Scientist: A phenylalanine sits at the very end of our target chain, a Knr4/Smi1-like domain-containing protein from Myxococcus.

The target sequence is: MAKSRKSQTPAVEAFGNTWSDCAPALSGDLQSTESALGMKIPKELAKVFQVCAGGRPARNFYESRAHNIEVSVGYIFPLQKQGRRDDLATTYQRIRKHQPTFPEGLLPFAYDNGHANLLGVKVRTGEVVYWLHDDADEPLRLVASDLQAFLSGLTQSPF

The starting minibinder, 65 residues long, is: SEFETLLKKLREMHKNAGEVEDPQAVIAQLKVMSKAIRKSPSLTVKERMKLLYIANKTEVKLAAR

Here is the predicted structure of the unmutated complex.
């Protein structure tokens, strides 16, 4: 009988949300990721990775009329590399190689739903932004003033 | 309606994604459609999110060919 891998990773309750498939980062994962990126991970984002990296939020939709933004979160990048191709360090190298206009000082932390576009933190200001792969004229969109505002603003999917 | 027209078109493009002769041409078309969908005043939030999801998944599928 072929052995089916049925891994039941417990859901994580954090940041006002329920997160599935989490692979929380260890301190060594944070340090190795910072070395690979050449950037310090802001403290608030490090807390997110340590709790729910890899995680998919049950409340995944963010909307702001002030910023004219609508985004559905896919998942938070894992930092752990074990058997993965979607860890943050690997993803960042791919972004920098294939997206030469990707801004300096922008740290991506999640894919949107559908995995075409990115959410990131501007490390200088703490702002959460959305990077659109298909809009060369205006690829960077402000989403929220900071990570706490973003996470607390996530609501149920409209679809 | 705009929504129903776009939904039908995107579903057809998704269905045919594995068979299209020129995947890069279809990817370019999807990028144009996605920009228009994001800016459309006649689509509701729910409609835009549904259409964009299909467009994004289709583009990723084509890019993997």
């Amino acid at each position: 009988m072929a052995k089916s891998r049925k891994s039941q990773t417990p859901a994580v309750e954090a940041f006002g949300n329920t997160w599935s498939d989490c692979a929380p980062a260890l301190s060594g994962d944070l340090q190795s990721t910072e070395s690979a990126l050449g950037m310090k991970i802001p403290k608030e984002l490090a807390k997110v990775f340590q709790v729910c990296a890899g995680g998919r939020p049950a409340r995944n939709f963010y909307e702001s009329r002030a910023h004219n933004i609508e985004v559905s979160v896919g998942y938070i990048f894992p930092l752990q590399k074990q058997g993965r191709r979607d860890d943050l360090a690997t993803t960042y190298q791919r972004i920098r190689k294939h997206q030469p206009t990707f801004p300096e000082g922008l740290l991506p932390f999640a894919y949107d739903n559908g995995h075409a576009n990115l959410l990131g933190v501007k490390v200088r200001t703490g702002e959460v932004v959305y990077w659109l792969h298909d809009d060369a004229d205006e690829p960077l969109r402000l989403v929220a003033s900071d990570l706490q505002a973003f996470l607390s603003g996530l609501t149920q999917s409209p679809f | 309606s705009e929504f129903e027209t776009l939904l039908k078109k995107l579903r057809e493009m998704h269905k045919n994604a594995g068979e299209v002769e020129d995947p890069q041409a279809v990817i370019a078309q999807l990028k144009v459609m996605s920009k228009a969908i994001r800016k459309s005043p006649s689509l509701t939030v729910k409609e835009r999110m549904k259409l964009l999801y299909i467009a994004n998944k289709t583009e990723v599928k084509l890019a993997a060919r």

How does the binder meet that phenylalanine and its surroundings?

Colleague: The structures and outcomes here are a model's predictions, plausible but untested by experiment. That residue is the target's F159, and the binder's M49, on helix 3, rests against it. The same helix lies across the target's strand residues F61 and E70 and the loop around G114, while helix 2 faces the target's L132, D134 and D137. Each mutant is compared with the parent sequence, meaning the best design so far.

Scientist: Does Y53Q, on the binder's helix 3, strengthen its hold on the target?

Colleague: No, predicted binding gets weaker. The tyrosine lies against the target's N113 and G114, and with glutamine the model cannot place the binder reliably. Glycine leaves the loop's backbone exposed, which probably suits a flat ring better than a flexible amide.

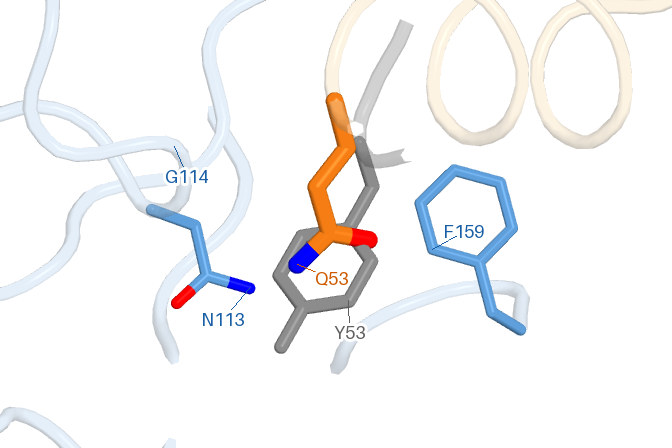
Y53Q near the target's N113, G114 and F159, with the old side chain gray, the new one orange and target residues blue. Each close-up shows one of several predicted models, with close polar atoms joined by dashes; some don't hold up in repeat predictions, and the text doesn't count them.

Scientist: Is it true that R38V, on helix 2, would leave binding unaffected?

Colleague: No, binding is expected to drop sharply. The arginine leans on the target's L132 and forms a salt bridge with D134. Valine has neither the reach nor the charge to do both, which may be why no dependable arrangement emerges.

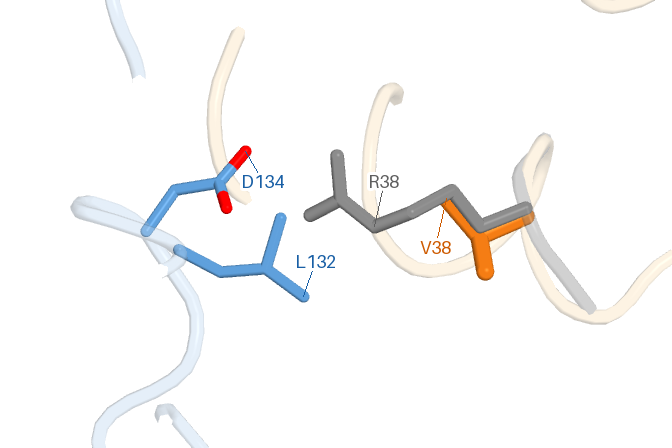
R38V laid onto the parent's pose, with the target's L132 and D134.

Scientist: Does K57Q, on helix 3, help or hurt?

Colleague: Neither, by the prediction. Lysine and glutamine both touch the target's G114, so the charge seems dispensable here. The parent sequence keeps K57.

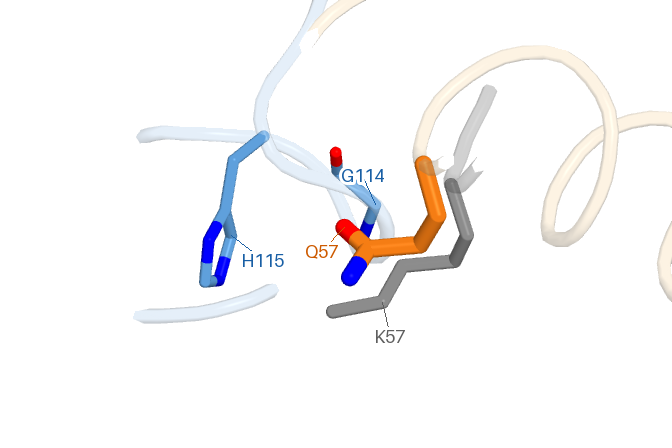
K57Q beside the target's G114 and H115.

Scientist: Does R48S, on the same helix, tighten the binder's grip?

Colleague: No, modelled binding gets much weaker. The arginine makes a salt bridge with the target's E70, which a short, neutral serine cannot replace. The binder's placement becomes uncertain, suggesting that this charge pair anchors the helix.

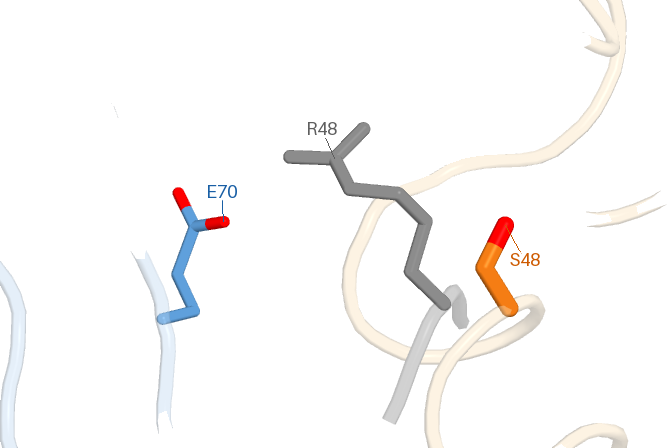
R48S with the target's E70.

Scientist: Would Y53R leave binding as it is?

Colleague: No, computed binding drops. The ring against the target's N113 and G114 is gone, and the model again settles on no trustworthy complex. Arginine is long and has a flat tip, but apparently that is no substitute for tyrosine.

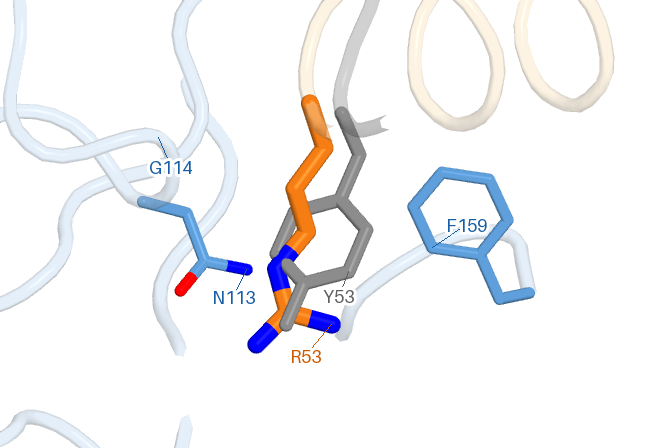
Y53R near the target's N113, G114 and F159.

Scientist: Does the charge reversal K50E, on helix 3, help or hurt?

Colleague: It helps predicted binding a great deal. Lysine only grazes the target's F159, whereas glutamate settles against it. The binder's V45 also gains contact with the target's P158, and its K46 with F159. One possibility is that glutamate pairs with K46, a helical turn away, and organizes this face of the helix. K50E joins the parent sequence.

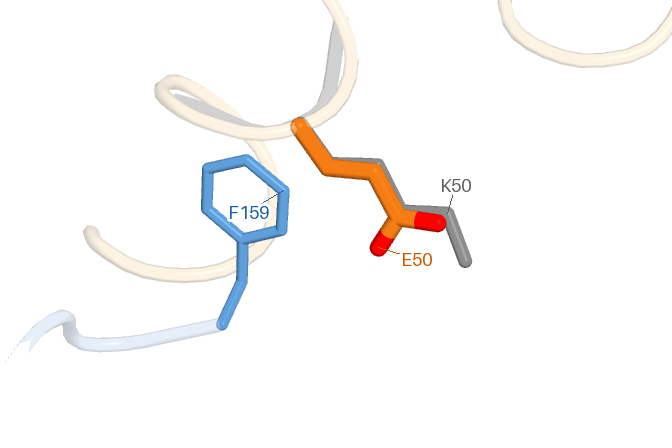
K50E beside the target's F159.

Scientist: Does E59H, toward the end of helix 3, strengthen binding?

Colleague: No, binding is predicted to weaken greatly. Histidine touches and hydrogen-bonds to the target's H133 just as glutamate does, so the local contacts don't explain it. Farther away, the binder's V45 and M49 come off the target's P158.

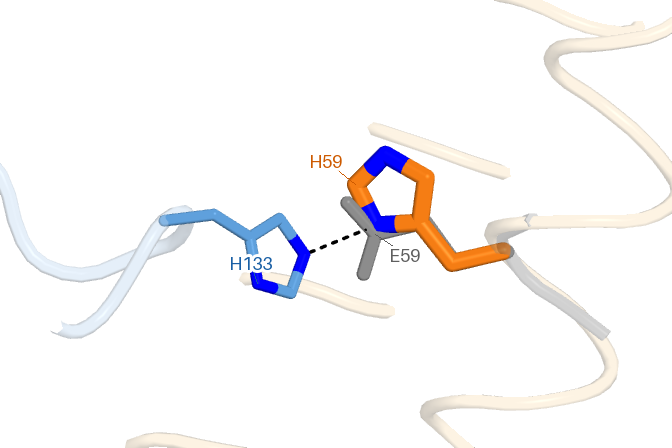
E59H with the target's H133.

Scientist: Is it true that E50D would make no difference to binding?

Colleague: No, modelled binding falls steeply. Aspartate keeps the charge but is one carbon shorter, and it hardly reaches the target's F159. The binder's V45 and K46 also lose the target's P158, and its M49 loses the target's E70. Position 50 seems to need glutamate's length as well as its charge.

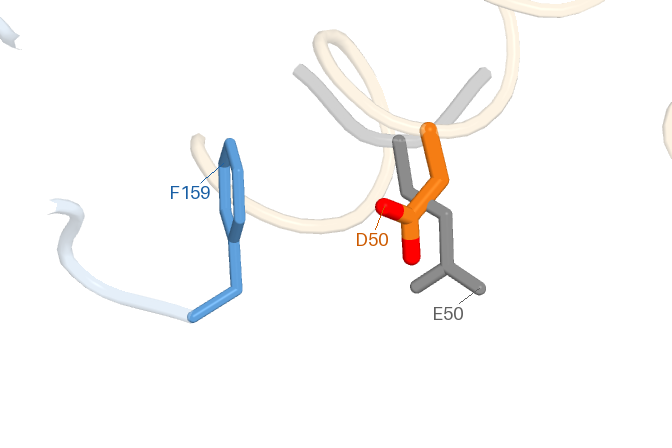
E50D beside the target's F159.

Scientist: Does K46A, early in helix 3, help or hurt?

Colleague: It hurts badly in the prediction. The lysine lies along the target's P158 and F159, while the mutant docks differently, with alanine against the target's T91 and R94. The long side chain probably helps seat the binder at the target's tail.

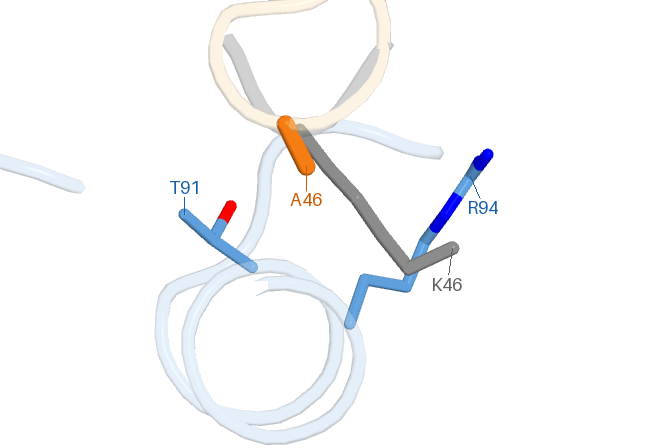
K46A with the old binder laid onto the new pose, showing the target's T91 and R94.

Scientist: Does M49H give the binder a firmer hold?

Colleague: No, the computed hold is far weaker. Methionine nestles among the target's F61, E70, P158 and F159. Histidine adds hydrogen bonds to the target's E70 and S72 but gives up P158. The binder's V45 and K46 also leave P158, and V45 leaves F61. The new polar bonds apparently cannot pay for disturbing a largely hydrophobic patch.

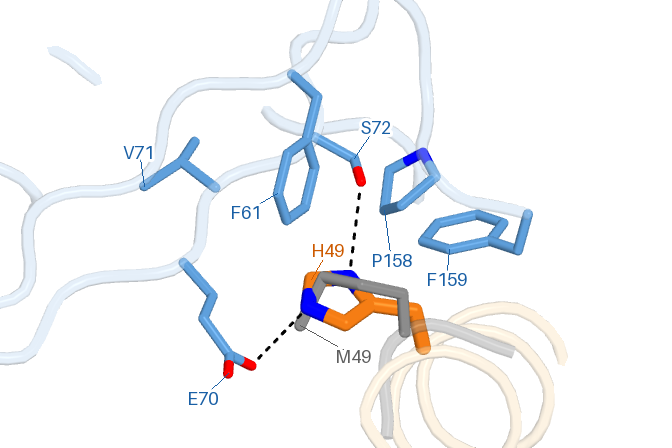
M49H among the target's F61, E70, V71, S72, P158 and F159.

Scientist: Would binding be unaffected by K31A, on helix 2?

Colleague: No, it is expected to rise. Alanine touches the target's D134, as lysine does, and the gain appears elsewhere: the binder's N56 now hydrogen-bonds to the target's D112 and the backbone of N113. The smaller side chain may let the binder settle better against that loop. K31A is carried forward alongside K50E.

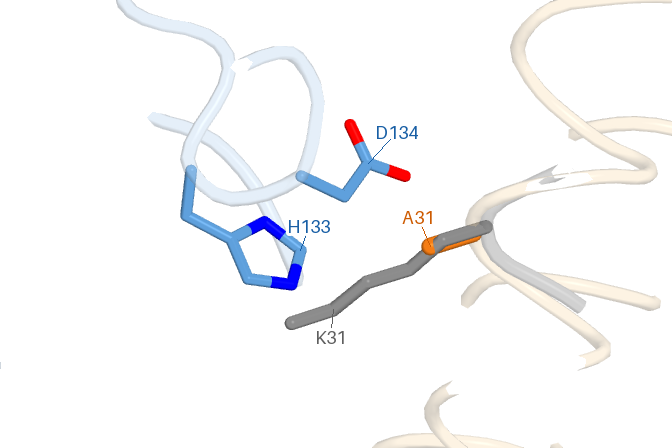
K31A near the target's H133 and D134.

Scientist: Is K46M a help or a hindrance?

Colleague: A large hindrance, the model predicts. Lysine rests on the target's P158 and F159, but with methionine the binder's position is in doubt. Since methionine is similar in length and alanine also fares poorly, lysine's positive charge probably matters too.

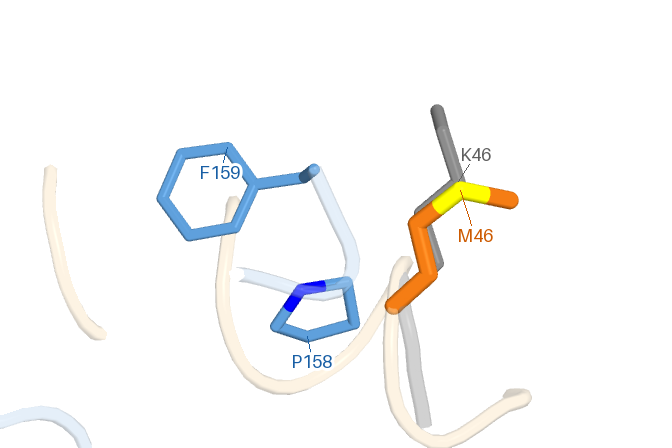
K46M laid onto the parent's pose, with the target's P158 and F159.

Scientist: Does N56L, on helix 3, strengthen the interaction?

Colleague: No, predicted binding is much weaker. Leucine still lies against the target's G114 and A116, but cannot make asparagine's hydrogen bonds to D112 and the N113 backbone. The binder's V45, K46 and M49 also slip off the target's P158, so those bonds may keep the whole helix aligned.

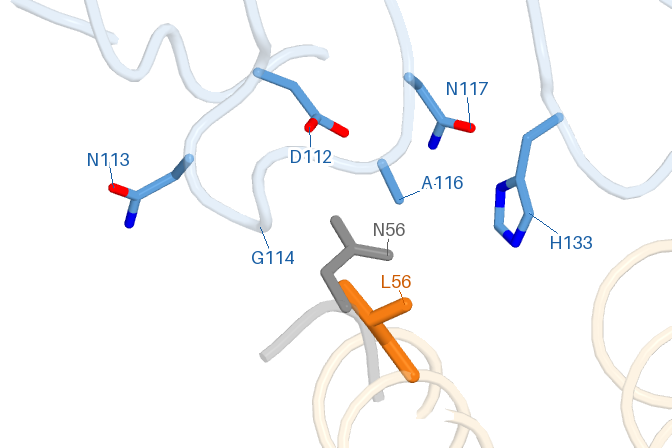
N56L among the target's D112, N113, G114, A116, N117 and H133.

Scientist: Is it true that K57T would leave binding unchanged?

Colleague: Yes, essentially unchanged in the model. Threonine sits against the target's G114, which lysine only brushes in this parent, but that brings no clear benefit. As with glutamine, the position looks tolerant, and the swap is not kept.

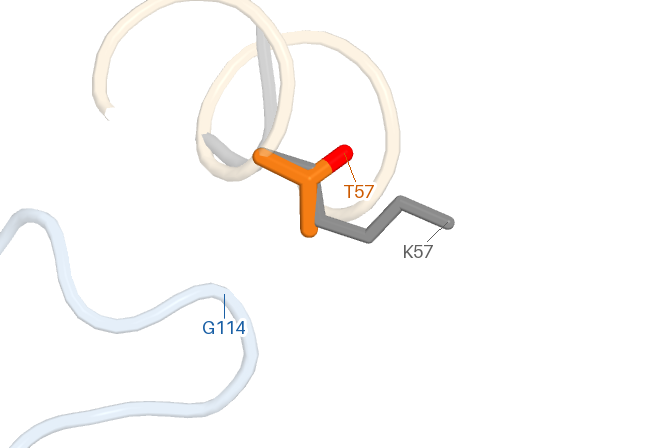
K57T beside the target's G114.

Scientist: Does E59Y help or hurt?

Colleague: It helps computed binding. Glutamate hydrogen-bonds to the target's H133 but sits near the negative charge of D134. Tyrosine gives up that bond, stays against H133 and reaches A116, which the binder's V60 now touches too. Histidine also removes the negative charge and fares badly in an earlier parent, so the added packing is a likelier explanation than charge relief alone. E59Y enters the parent sequence.

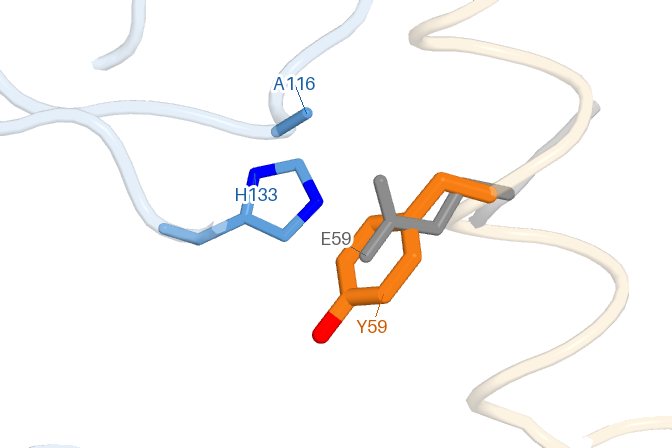
E59Y with the target's A116 and H133.

Scientist: Does Y53T improve the binder's hold?

Colleague: No, it is predicted to loosen it greatly. In this parent the tyrosine spans the target's N113, G114 and F159, all of which threonine merely skims. The binder's K46 and M49 lose the target's P158, and its E50 loses F159. Together with glutamine and arginine, this points to a need for a broad aromatic ring.

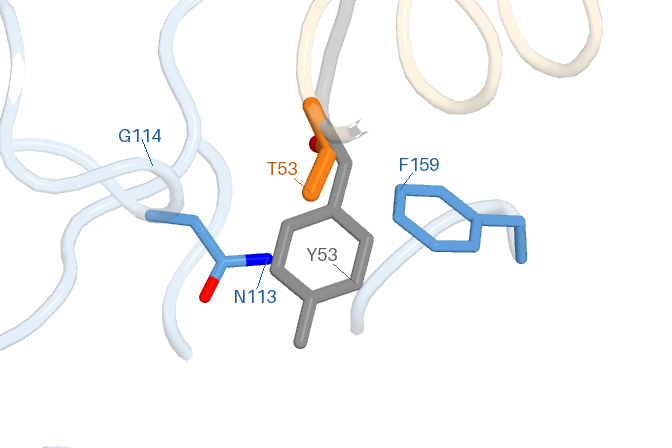
Y53T near the target's N113, G114 and F159.

Scientist: Would M49V leave binding where it is?

Colleague: Yes, modelled binding is about the same. Valine loses methionine's contact with the target's E70 but keeps F61, P158 and F159. Set beside histidine, it suggests that hydrophobic character matters more than length here. The parent sequence keeps M49.

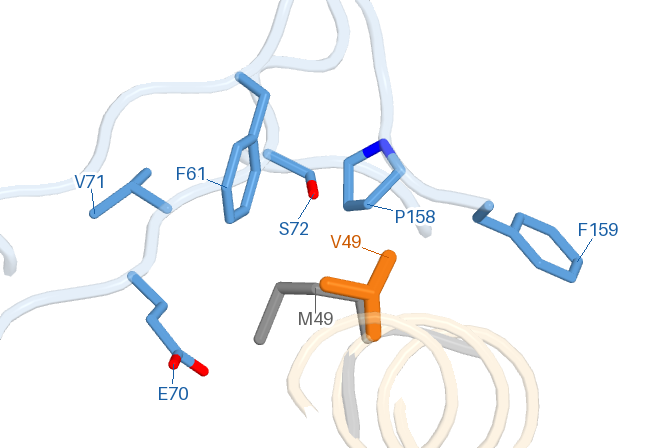
M49V among the target's F61, E70, V71, S72, P158 and F159.

Scientist: Does R38F help or hurt?

Colleague: It hurts predicted binding severely, and the model finds no convincing placement. A ring could in principle cover the target's L132 as arginine does, but it cannot form the salt bridge with D134. With small and large hydrophobic residues both faring poorly, the charge is probably what is missing.

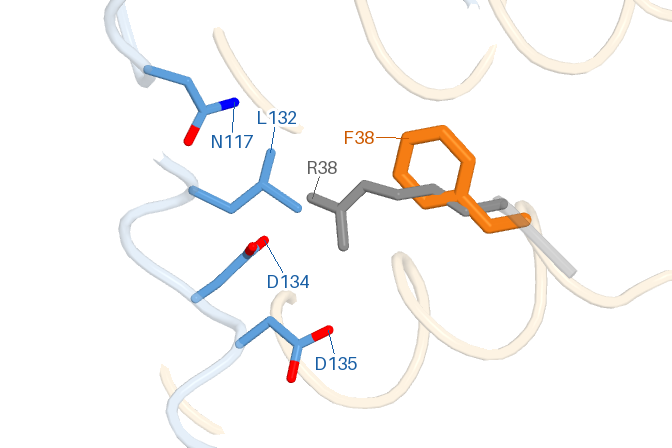
R38F laid onto the parent's pose, with the target's N117, L132, D134 and D135.

Scientist: Which design comes out best overall?

Colleague: K31A+K50E+E59Y, which is predicted to bind far better than the start and has a confidently modelled interface.

Its sequence is: SEFETLLKKLREMHKNAGEVEDPQAVIAQLAVMSKAIRKSPSLTVKERMELLYIANKTYVKLAAR

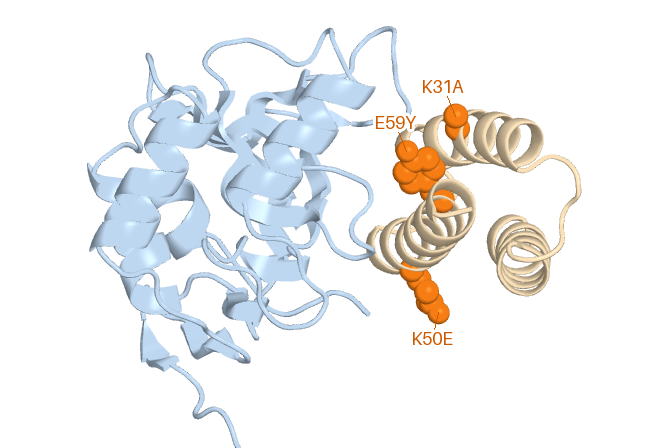
The whole final complex, with the target pale blue, the binder pale orange and the side chains of K31A+K50E+E59Y as orange spheres.

Scientist: So what does this target want from a binder?

Colleague: The predictions favor positive side chains facing the target's acids: the binder's R38 pairs with D134, R48 with E70, and K35, which no mutant tests, with D135 and D137. At the target's F61, P158 and F159 patch, they favor a hydrophobic residue at binder position 49, either methionine or valine, with V45 alongside and lysine at 46 and glutamate at 50 against the tail. Along the target's loop from D112 to A116, they favor tyrosine at 53, a hydrogen-bonding asparagine at 56 and tyrosine at 59, which also meets the target's H133. A small alanine suits position 31, and 57 accepts lysine, glutamine or threonine.

They argue against neutral replacements for the binder's R38, K46 or R48, histidine at 49 or 59, shortening the acid at 50, removing the ring at 53, and trading the amide at 56 for a hydrophobic side chain.